Scientist: The target is ClpS, an adapter protein of the bacterial Clp protease, and the binder is a nanobody, both numbered sequentially along the chain.

Target: MSNWKELTESQQGTEELTKERVEEPPRYHVVLLNDDYTPMDFVVEVLRRFFNMDSEKATEIMLTIHYKGKARCGTYSAEIAETKVDQVVRYAAENQHPLQCSMEKA

Starting nanobody: QVQLQESGGGLVQPGGSLRLSCAASGSISSIYNIGWYRQPPGKQREWVATINRSDNTVYADSVKGRFAISRDNAKNTVYLQMNDLKPEDTAVYYCNANKGSSKSWGQGTQVTVSS

Backbone model:
Amino acid sequence: MSNWKELTESQQGTEELTKERVEEPPRYHVVLLNDDYTPMDFVVEVLRRFFNMDSEKATEIMLTIHYKGKARCGTYSAEIAETKVDQVVRYAAENQHPLQCSMEKA
Amino acid sequence: QVQLQESGGGLVQPGGSLRLSCAASGSISSIYNIGWYRQPPGKQREWVATINRSDNTVYADSVKGRFAISRDNAKNTVYLQMNDLKPEDTAVYYCNANKGSSKSWGQGTQVTVSS
């Protein structure tokens, strides 16, 4: 009348025969946002120090932040992206700037 | 998106104090920057104070020593303690938080400093 164990074993057996796909971990963009108060030279310094940009690239990205409101500064694993954001906002606060930094899923 | 609601504004005499609250609809523990801004009558919105996830704080020169920003992650609330208020502090006060590349603003709370 009731075959609950057979159904349960069939579902478990199906799951055992069907290997789970290995999914790549999600990646995140680190984003700097314009606030109109943080000096442009400081933004350039942040981009060079934390995102390994040379002066020309850092200036280009800083201008993108200023005129377009935001820019993606790099793409990392979740853990590395969180570390980058925390480093940037802490460094900005130490230097008395309200620089806004966050991350978003790629 | 985080929804934000300011409260605690009102009418106060010069030299007085107010505490503003910014309640968030979701967790603020993962939000890297939260700030207070104000818009004085007939002027552009201006930055007042910022707090990051590590509780580091930054203040505009006009409010240093008089205002203190803080956060309570358990209550999902950010506060602005305003002391020694002056007529030039009269404004609508807004809180702002960023989630990803999207900024969220509250509807604002009026602070009026007048005799």

How does it sit?

Colleague: CDR1 lies against the target's Val85 and Met103, CDR2 follows the helix carrying Asp86, Val89 and Ala93, and CDR3 meets the strands around Leu33, Lys70 and Ser102. Framework Trp47 rests on the target's Tyr37 and Pro98. All structures and binding effects here are computed and would need experiments to confirm them.

Scientist: Is changing the nanobody's Asn56 to Asp expected to keep, gain or lose binding?

Colleague: Likely to gain. This CDR2 residue still touches the target's Ala93 and adds a salt bridge to Arg90, which probably explains the improvement. The variant becomes the working design.

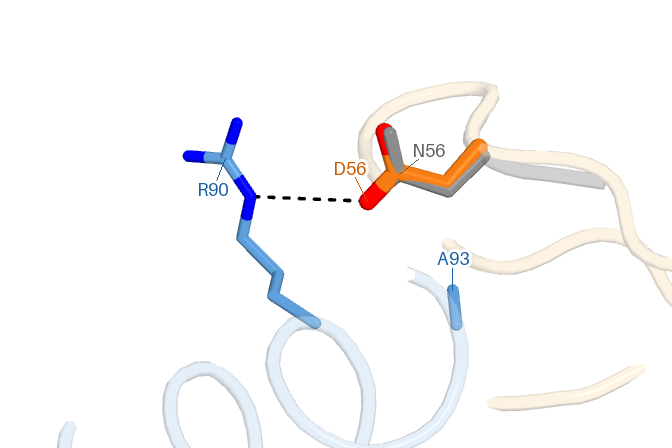
Asn56 to Asp beside the target's Arg90 and Ala93, with the old side chain gray, the new orange and target residues blue. Dashes in these pictures mark polar contacts in a single prediction; only those that persist from model to model count as bonds in the text.

Scientist: Where does Tyr32 to Lys stand against that design?

Colleague: Far behind, by prediction. Lysine pairs with the target's Glu82 but gives up tyrosine's contacts with Ser102 and Met103, and neighbouring hydrogen bonds disappear. A charge may sit poorly so near Val85.

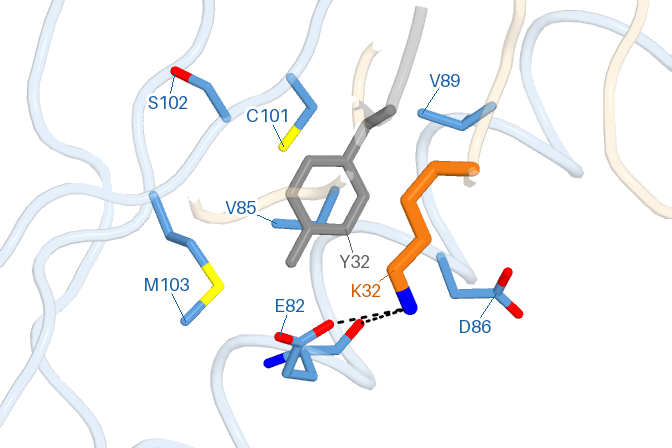
Tyr32 to Lys near the target's Glu82, Val85 and Met103.

Scientist: Is Asn52 to Trp favourable or unfavourable?

Colleague: Strongly unfavourable in the prediction. Asparagine fits against the target's Val89 and hydrogen-bonds to its backbone. With tryptophan no reliable binding arrangement emerges, suggesting too little room for the ring.

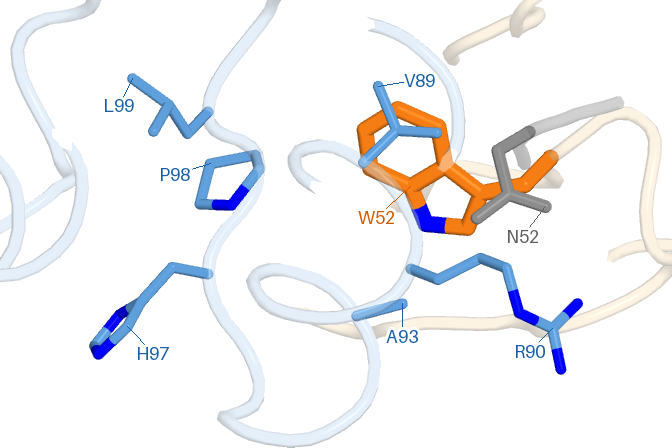
Asn52 to Trp near the target's Val89 and Ala93.

Scientist: How would Arg53 to Phe, Ser54 to Phe and Ser101 to Gly together change engagement?

Colleague: They are predicted to weaken it greatly. Phe54 lies along the target's helix, but Phe53 forfeits salt bridges to Glu82 and Asp86, and Gly101 loses side-chain hydrogen bonds to Lys70 and Glu104. Either loss could matter.

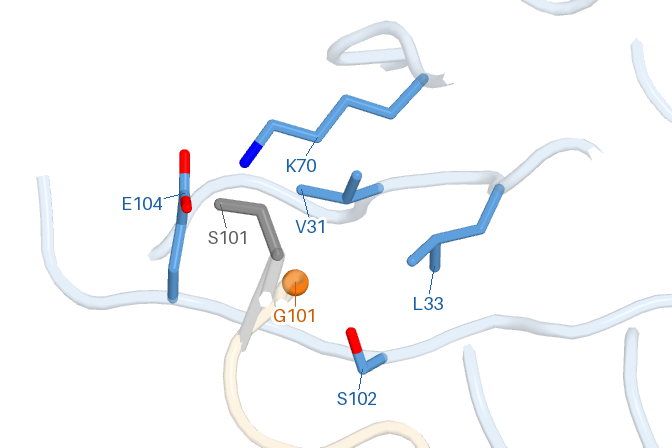
Ser101 to Gly near the target's Lys70, Ser102 and Glu104.

Scientist: Would Tyr32 to Arg, Thr50 to Val and Arg53 to Lys keep, gain or lose binding?

Colleague: Likely to lose a great deal. Val50 settles against the target's Pro98 and Arg32 pairs with Glu82, but tyrosine's broad contact shrinks and Lys53 hardly reaches Asp86. The individual effects cannot be separated.

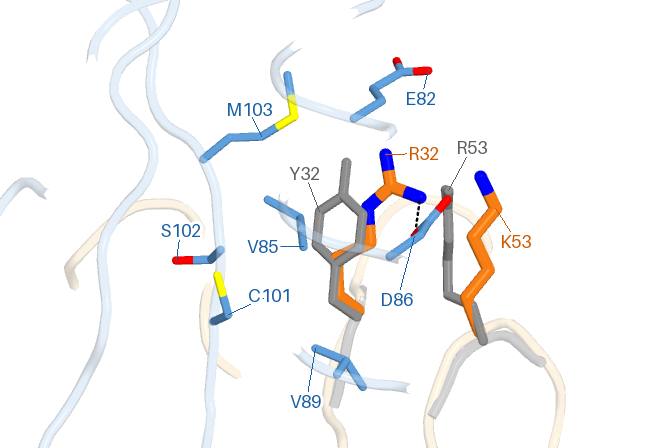
Tyr32 to Arg and Arg53 to Lys near the target's Glu82, Val85 and Asp86.

Scientist: Where does Arg53 to Ser alone stand?

Colleague: It is modelled far behind. Short, uncharged serine loses the bridges to the target's Glu82 and Asp86, and the nanobody docks differently. A positive charge here may anchor its orientation.

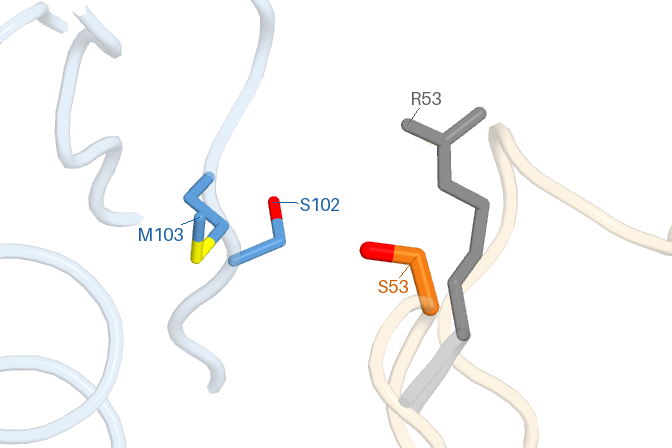
Arg53 to Ser near the target's Ser102 and Met103, with the old binder laid onto the new pose.

Scientist: Is combining Tyr32 to Asn, Asn52 to Trp and Ser101 to Arg favourable?

Colleague: Predicted to be very unfavourable. Residues touching the target's Val85, Val89 and Lys70 all change, and no dependable complex appears. Trp52 does that alone, so we learn little about the others.

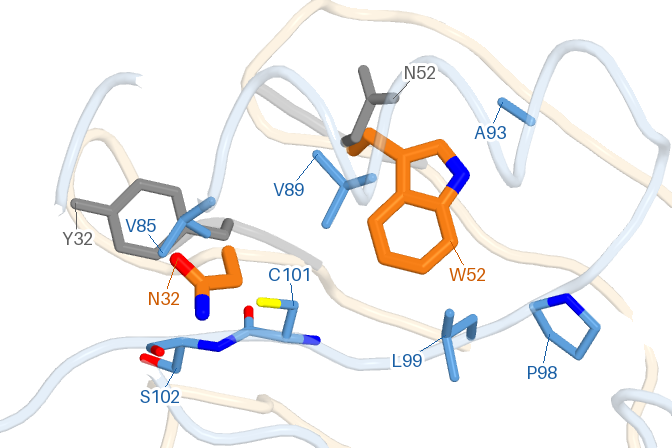
Tyr32 to Asn and Asn52 to Trp near the target's Val85 and Val89, with the variant laid onto the earlier pose.

Scientist: How would Asn98 to Leu, Lys99 to Leu and Ser101 to Tyr affect engagement?

Colleague: These CDR3 substitutions are expected to weaken it. Leu98 contacts the target's Leu33, Gln100 and Ser102, while position 99 stays peripheral. Tyr101 reaches Arg72 but loses serine's side-chain bonds to Lys70 and Glu104, and Arg53 leaves Glu82. No single cause is isolated.

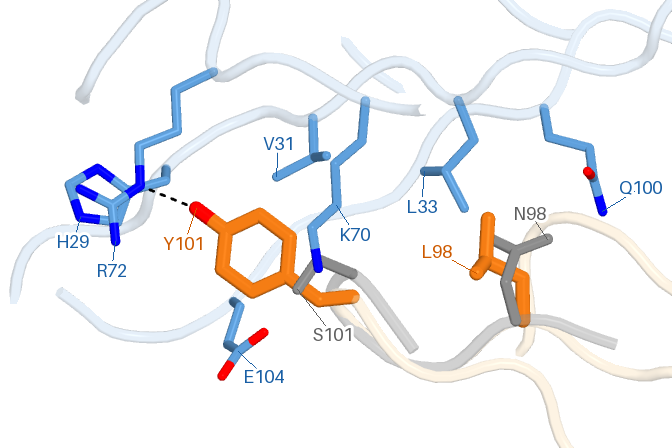
Ser101 to Tyr and Asn98 to Leu near the target's Leu33, Lys70, Arg72 and Glu104.

Scientist: Should Ser54 to Asp keep, gain or lose binding?

Colleague: Likely to lose. A simple contact with the target's Arg90 becomes a salt bridge, but the nanobody's Asn52 loses its hydrogen bond. Asp56 already pairs with Arg90, so another acid may add little.

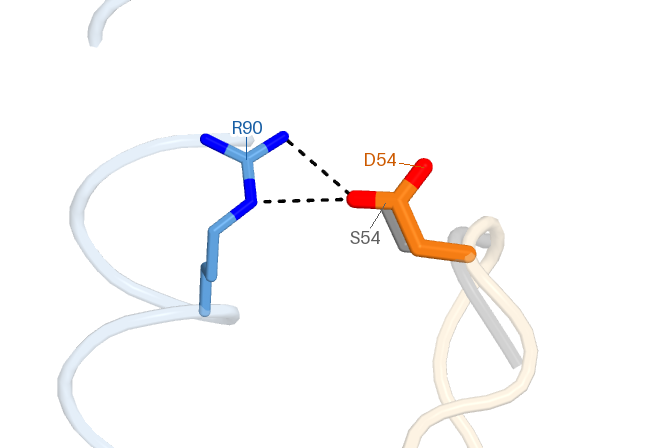
Ser54 to Asp beside the target's Arg90.

Scientist: Where does Asn98 to Val stand?

Colleague: Ahead, as modelled. It trades a hydrogen bond to the target's Gln100 for close contact with Gln100 and Ser102, while keeping Leu33. A compact nonpolar group seems to suit this strand surface. Val98 joins Asp56 in the working design.

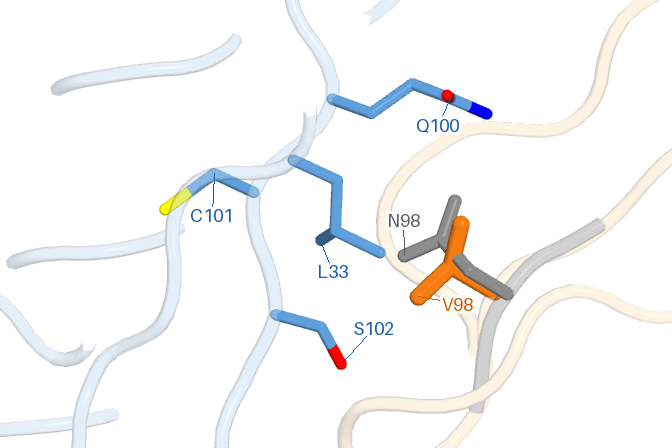
Asn98 to Val among the target's Leu33, Gln100 and Ser102.

Scientist: Is Asn52 to Thr favourable or unfavourable?

Colleague: Neither; the prediction looks neutral. Threonine stays against the target's Val89 without the backbone hydrogen bond, so size may matter more than that bond. The working design is unchanged.

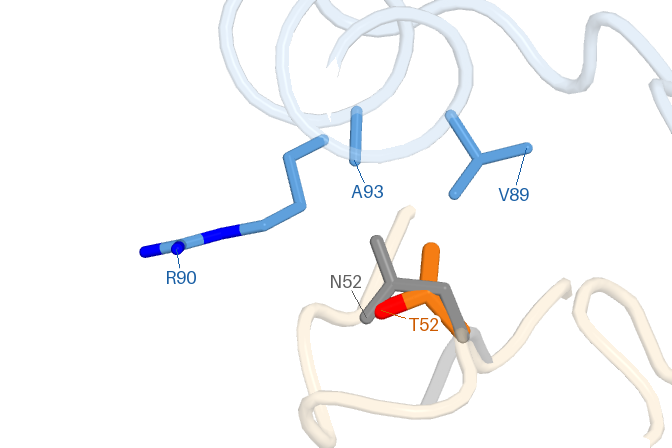
Asn52 to Thr beside the target's Val89.

Scientist: How would Asn52 to Thr with Val58 to Ala and Tyr59 to Arg change engagement?

Colleague: They are predicted to strengthen it. Thr52 and Ala58 retain contacts with the target's Val89, Ala93 and Gln96. Position 59, previously without a lasting contact, now bonds to Gln96 through its backbone. The framework also shifts: Arg45 replaces Trp47 in hydrogen-bonding to the target's Tyr37. Thr52 alone is neutral, so the others probably contribute. All three enter the working design.

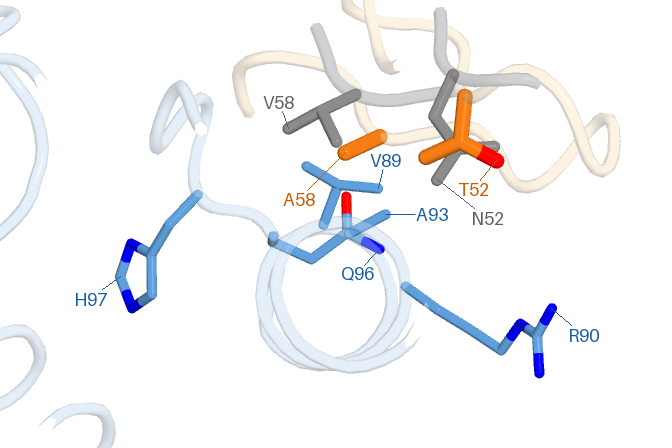
Val58 to Ala and Asn52 to Thr near the target's Val89, Ala93 and Gln96.

Scientist: Is Thr57 to Ala expected to keep, gain or lose binding?

Colleague: Likely to keep it. Both residues only graze the target's Ala93 and Gln96, so little seems at stake. Thr57 stays.

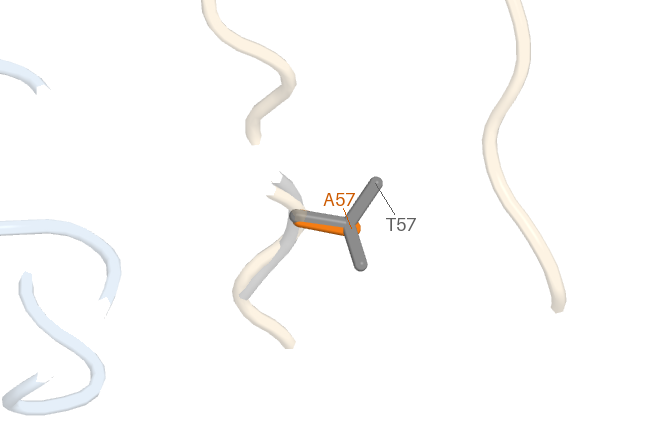
Thr57 to Ala, with no target residue close enough to draw.

Scientist: Where does a variant with Asn33 to Phe, Ser101 to Pro and Lys103 to Trp stand?

Colleague: Far behind in the prediction, with no credible docking. The original side chains hydrogen-bond to the target's Leu99 backbone, Lys70, Glu104, Asn34 backbone and Gln100. Largely nonpolar replacements probably cannot reproduce that network, though their separate costs are unknown.

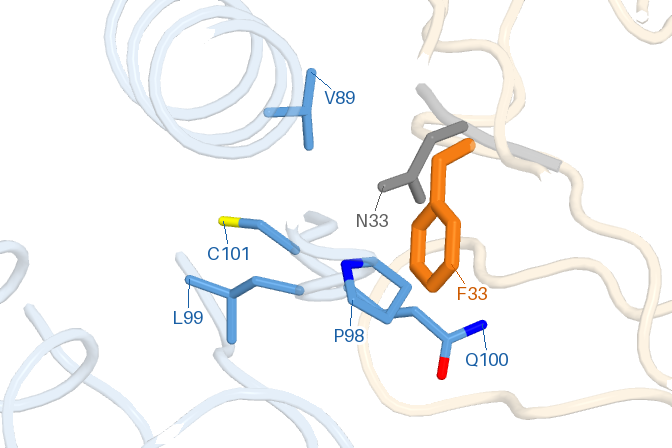
Asn33 to Phe near the target's Val89 and Leu99, with the variant laid onto the earlier pose.

Scientist: Is Tyr32 to Glu favourable or unfavourable?

Colleague: Computed as unfavourable. Glutamate still touches the target's Val85 and Val89 but loses Asp86 and Met103, and Arg53 loses its bridge to Asp86. An acid probably suits neither the valines nor the nearby negative charges.

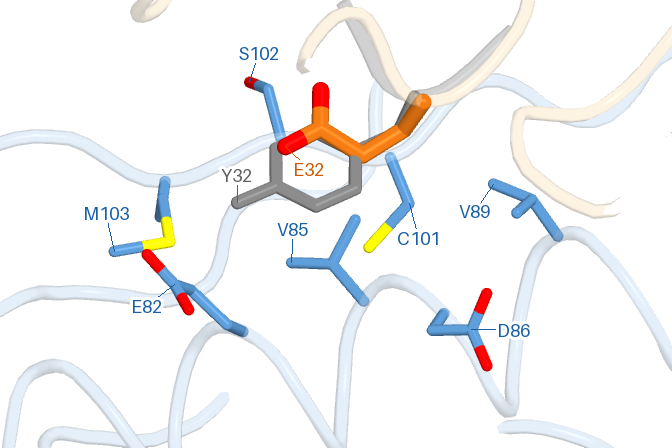
Tyr32 to Glu near the target's Val85, Asp86 and Val89.

Scientist: How would Arg53 to Lys, Ser54 to Asp and Lys99 to Gly change engagement?

Colleague: Predicted engagement is about the same. Lys53 bridges to the target's Glu82 instead of Asp86. Asp54 pairs with Arg90 but sits near the like-charged Asp86, and Gly99 gives up only a glancing contact. Gains and losses may cancel, and none is adopted.

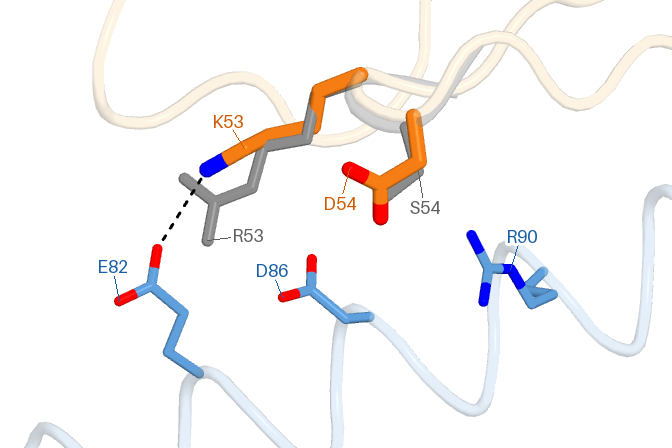
Arg53 to Lys and Ser54 to Asp near the target's Glu82, Asp86 and Arg90.

Scientist: Would Ala97 to Ile keep, gain or lose binding?

Colleague: Likely to keep it. Alanine only brushes the target's Gln100, and isoleucine finds no consistent partner. Contacts elsewhere rearrange without net benefit, so Ala97 stays.

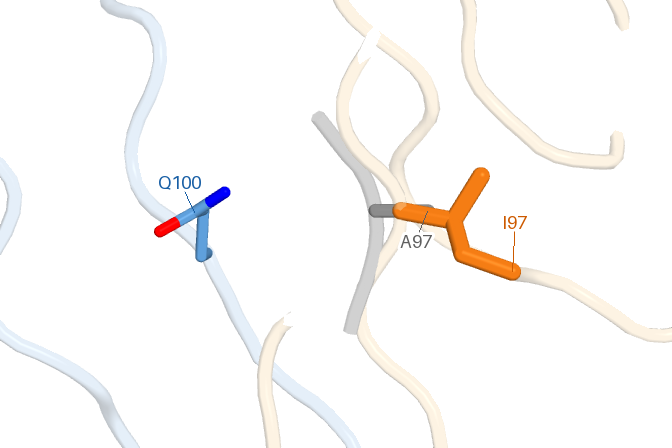
Ala97 to Ile near the target's Gln100.

Scientist: Where does Tyr32 to Val stand?

Colleague: Roughly level, by prediction, so Tyr32 stays. Valine keeps the target's Val85 and Val89 while losing Asp86 and Met103. Glutamate touches the same pair and fares worse, suggesting that nonpolar character matters more than the ring.

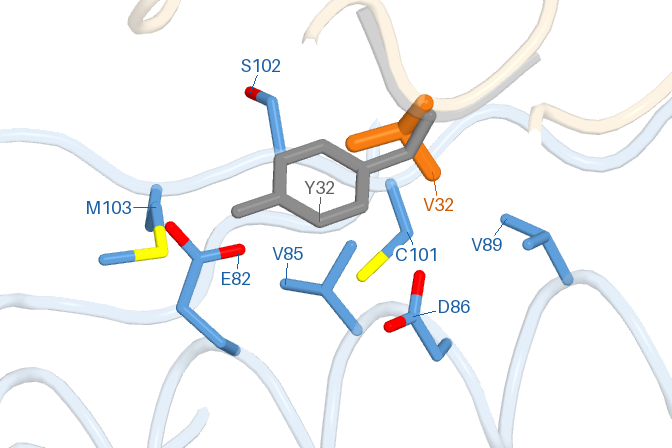
Tyr32 to Val near the target's Val85, Val89 and Met103.

Scientist: Which design is best overall?

Colleague: The working design, carrying Asn52 to Thr, Asn56 to Asp, Val58 to Ala, Tyr59 to Arg and Asn98 to Val. It is predicted to bind far better than the start, with a confidently modelled interface.

Final nanobody: QVQLQESGGGLVQPGGSLRLSCAASGSISSIYNIGWYRQPPGKQREWVATITRSDDTARADSVKGRFAISRDNAKNTVYLQMNDLKPEDTAVYYCNAVKGSSKSWGQGTQVTVSS

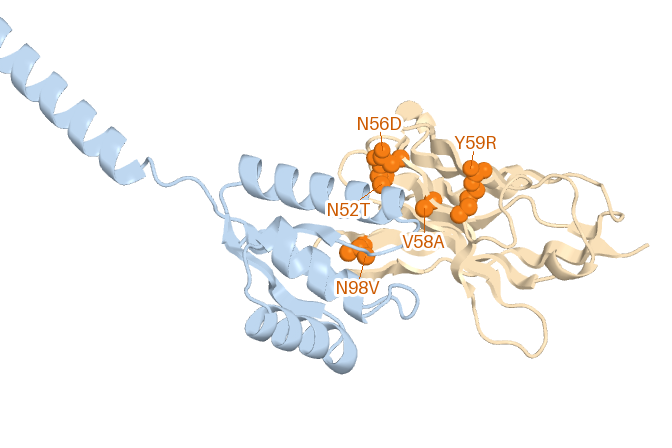
The final complex, with the target pale blue, the binder pale orange and side chains differing from the start as orange spheres.

Scientist: What does this target want from a binder?

Colleague: Along the target's helix, the predictions favour tyrosine or valine at binder position 32 against Val85 and Val89, and a small residue at 52. They favour a positive charge at 53 facing Glu82 or Asp86, and aspartate at 56 facing Arg90. Ala58 and Arg59 help as a set with Thr52. On the strands, they favour valine at 98 against Leu33. The hydrogen-bonding Asn33, Ser101 and Lys103 look worth keeping, though they are only changed in combinations, while positions 57 and 97 seem tolerant.

The predictions argue against a charge at 32, tryptophan at 52, removing the charge at 53, and adding aspartate at 54 on its own. A new salt bridge does not guarantee a predicted gain, so check what it displaces.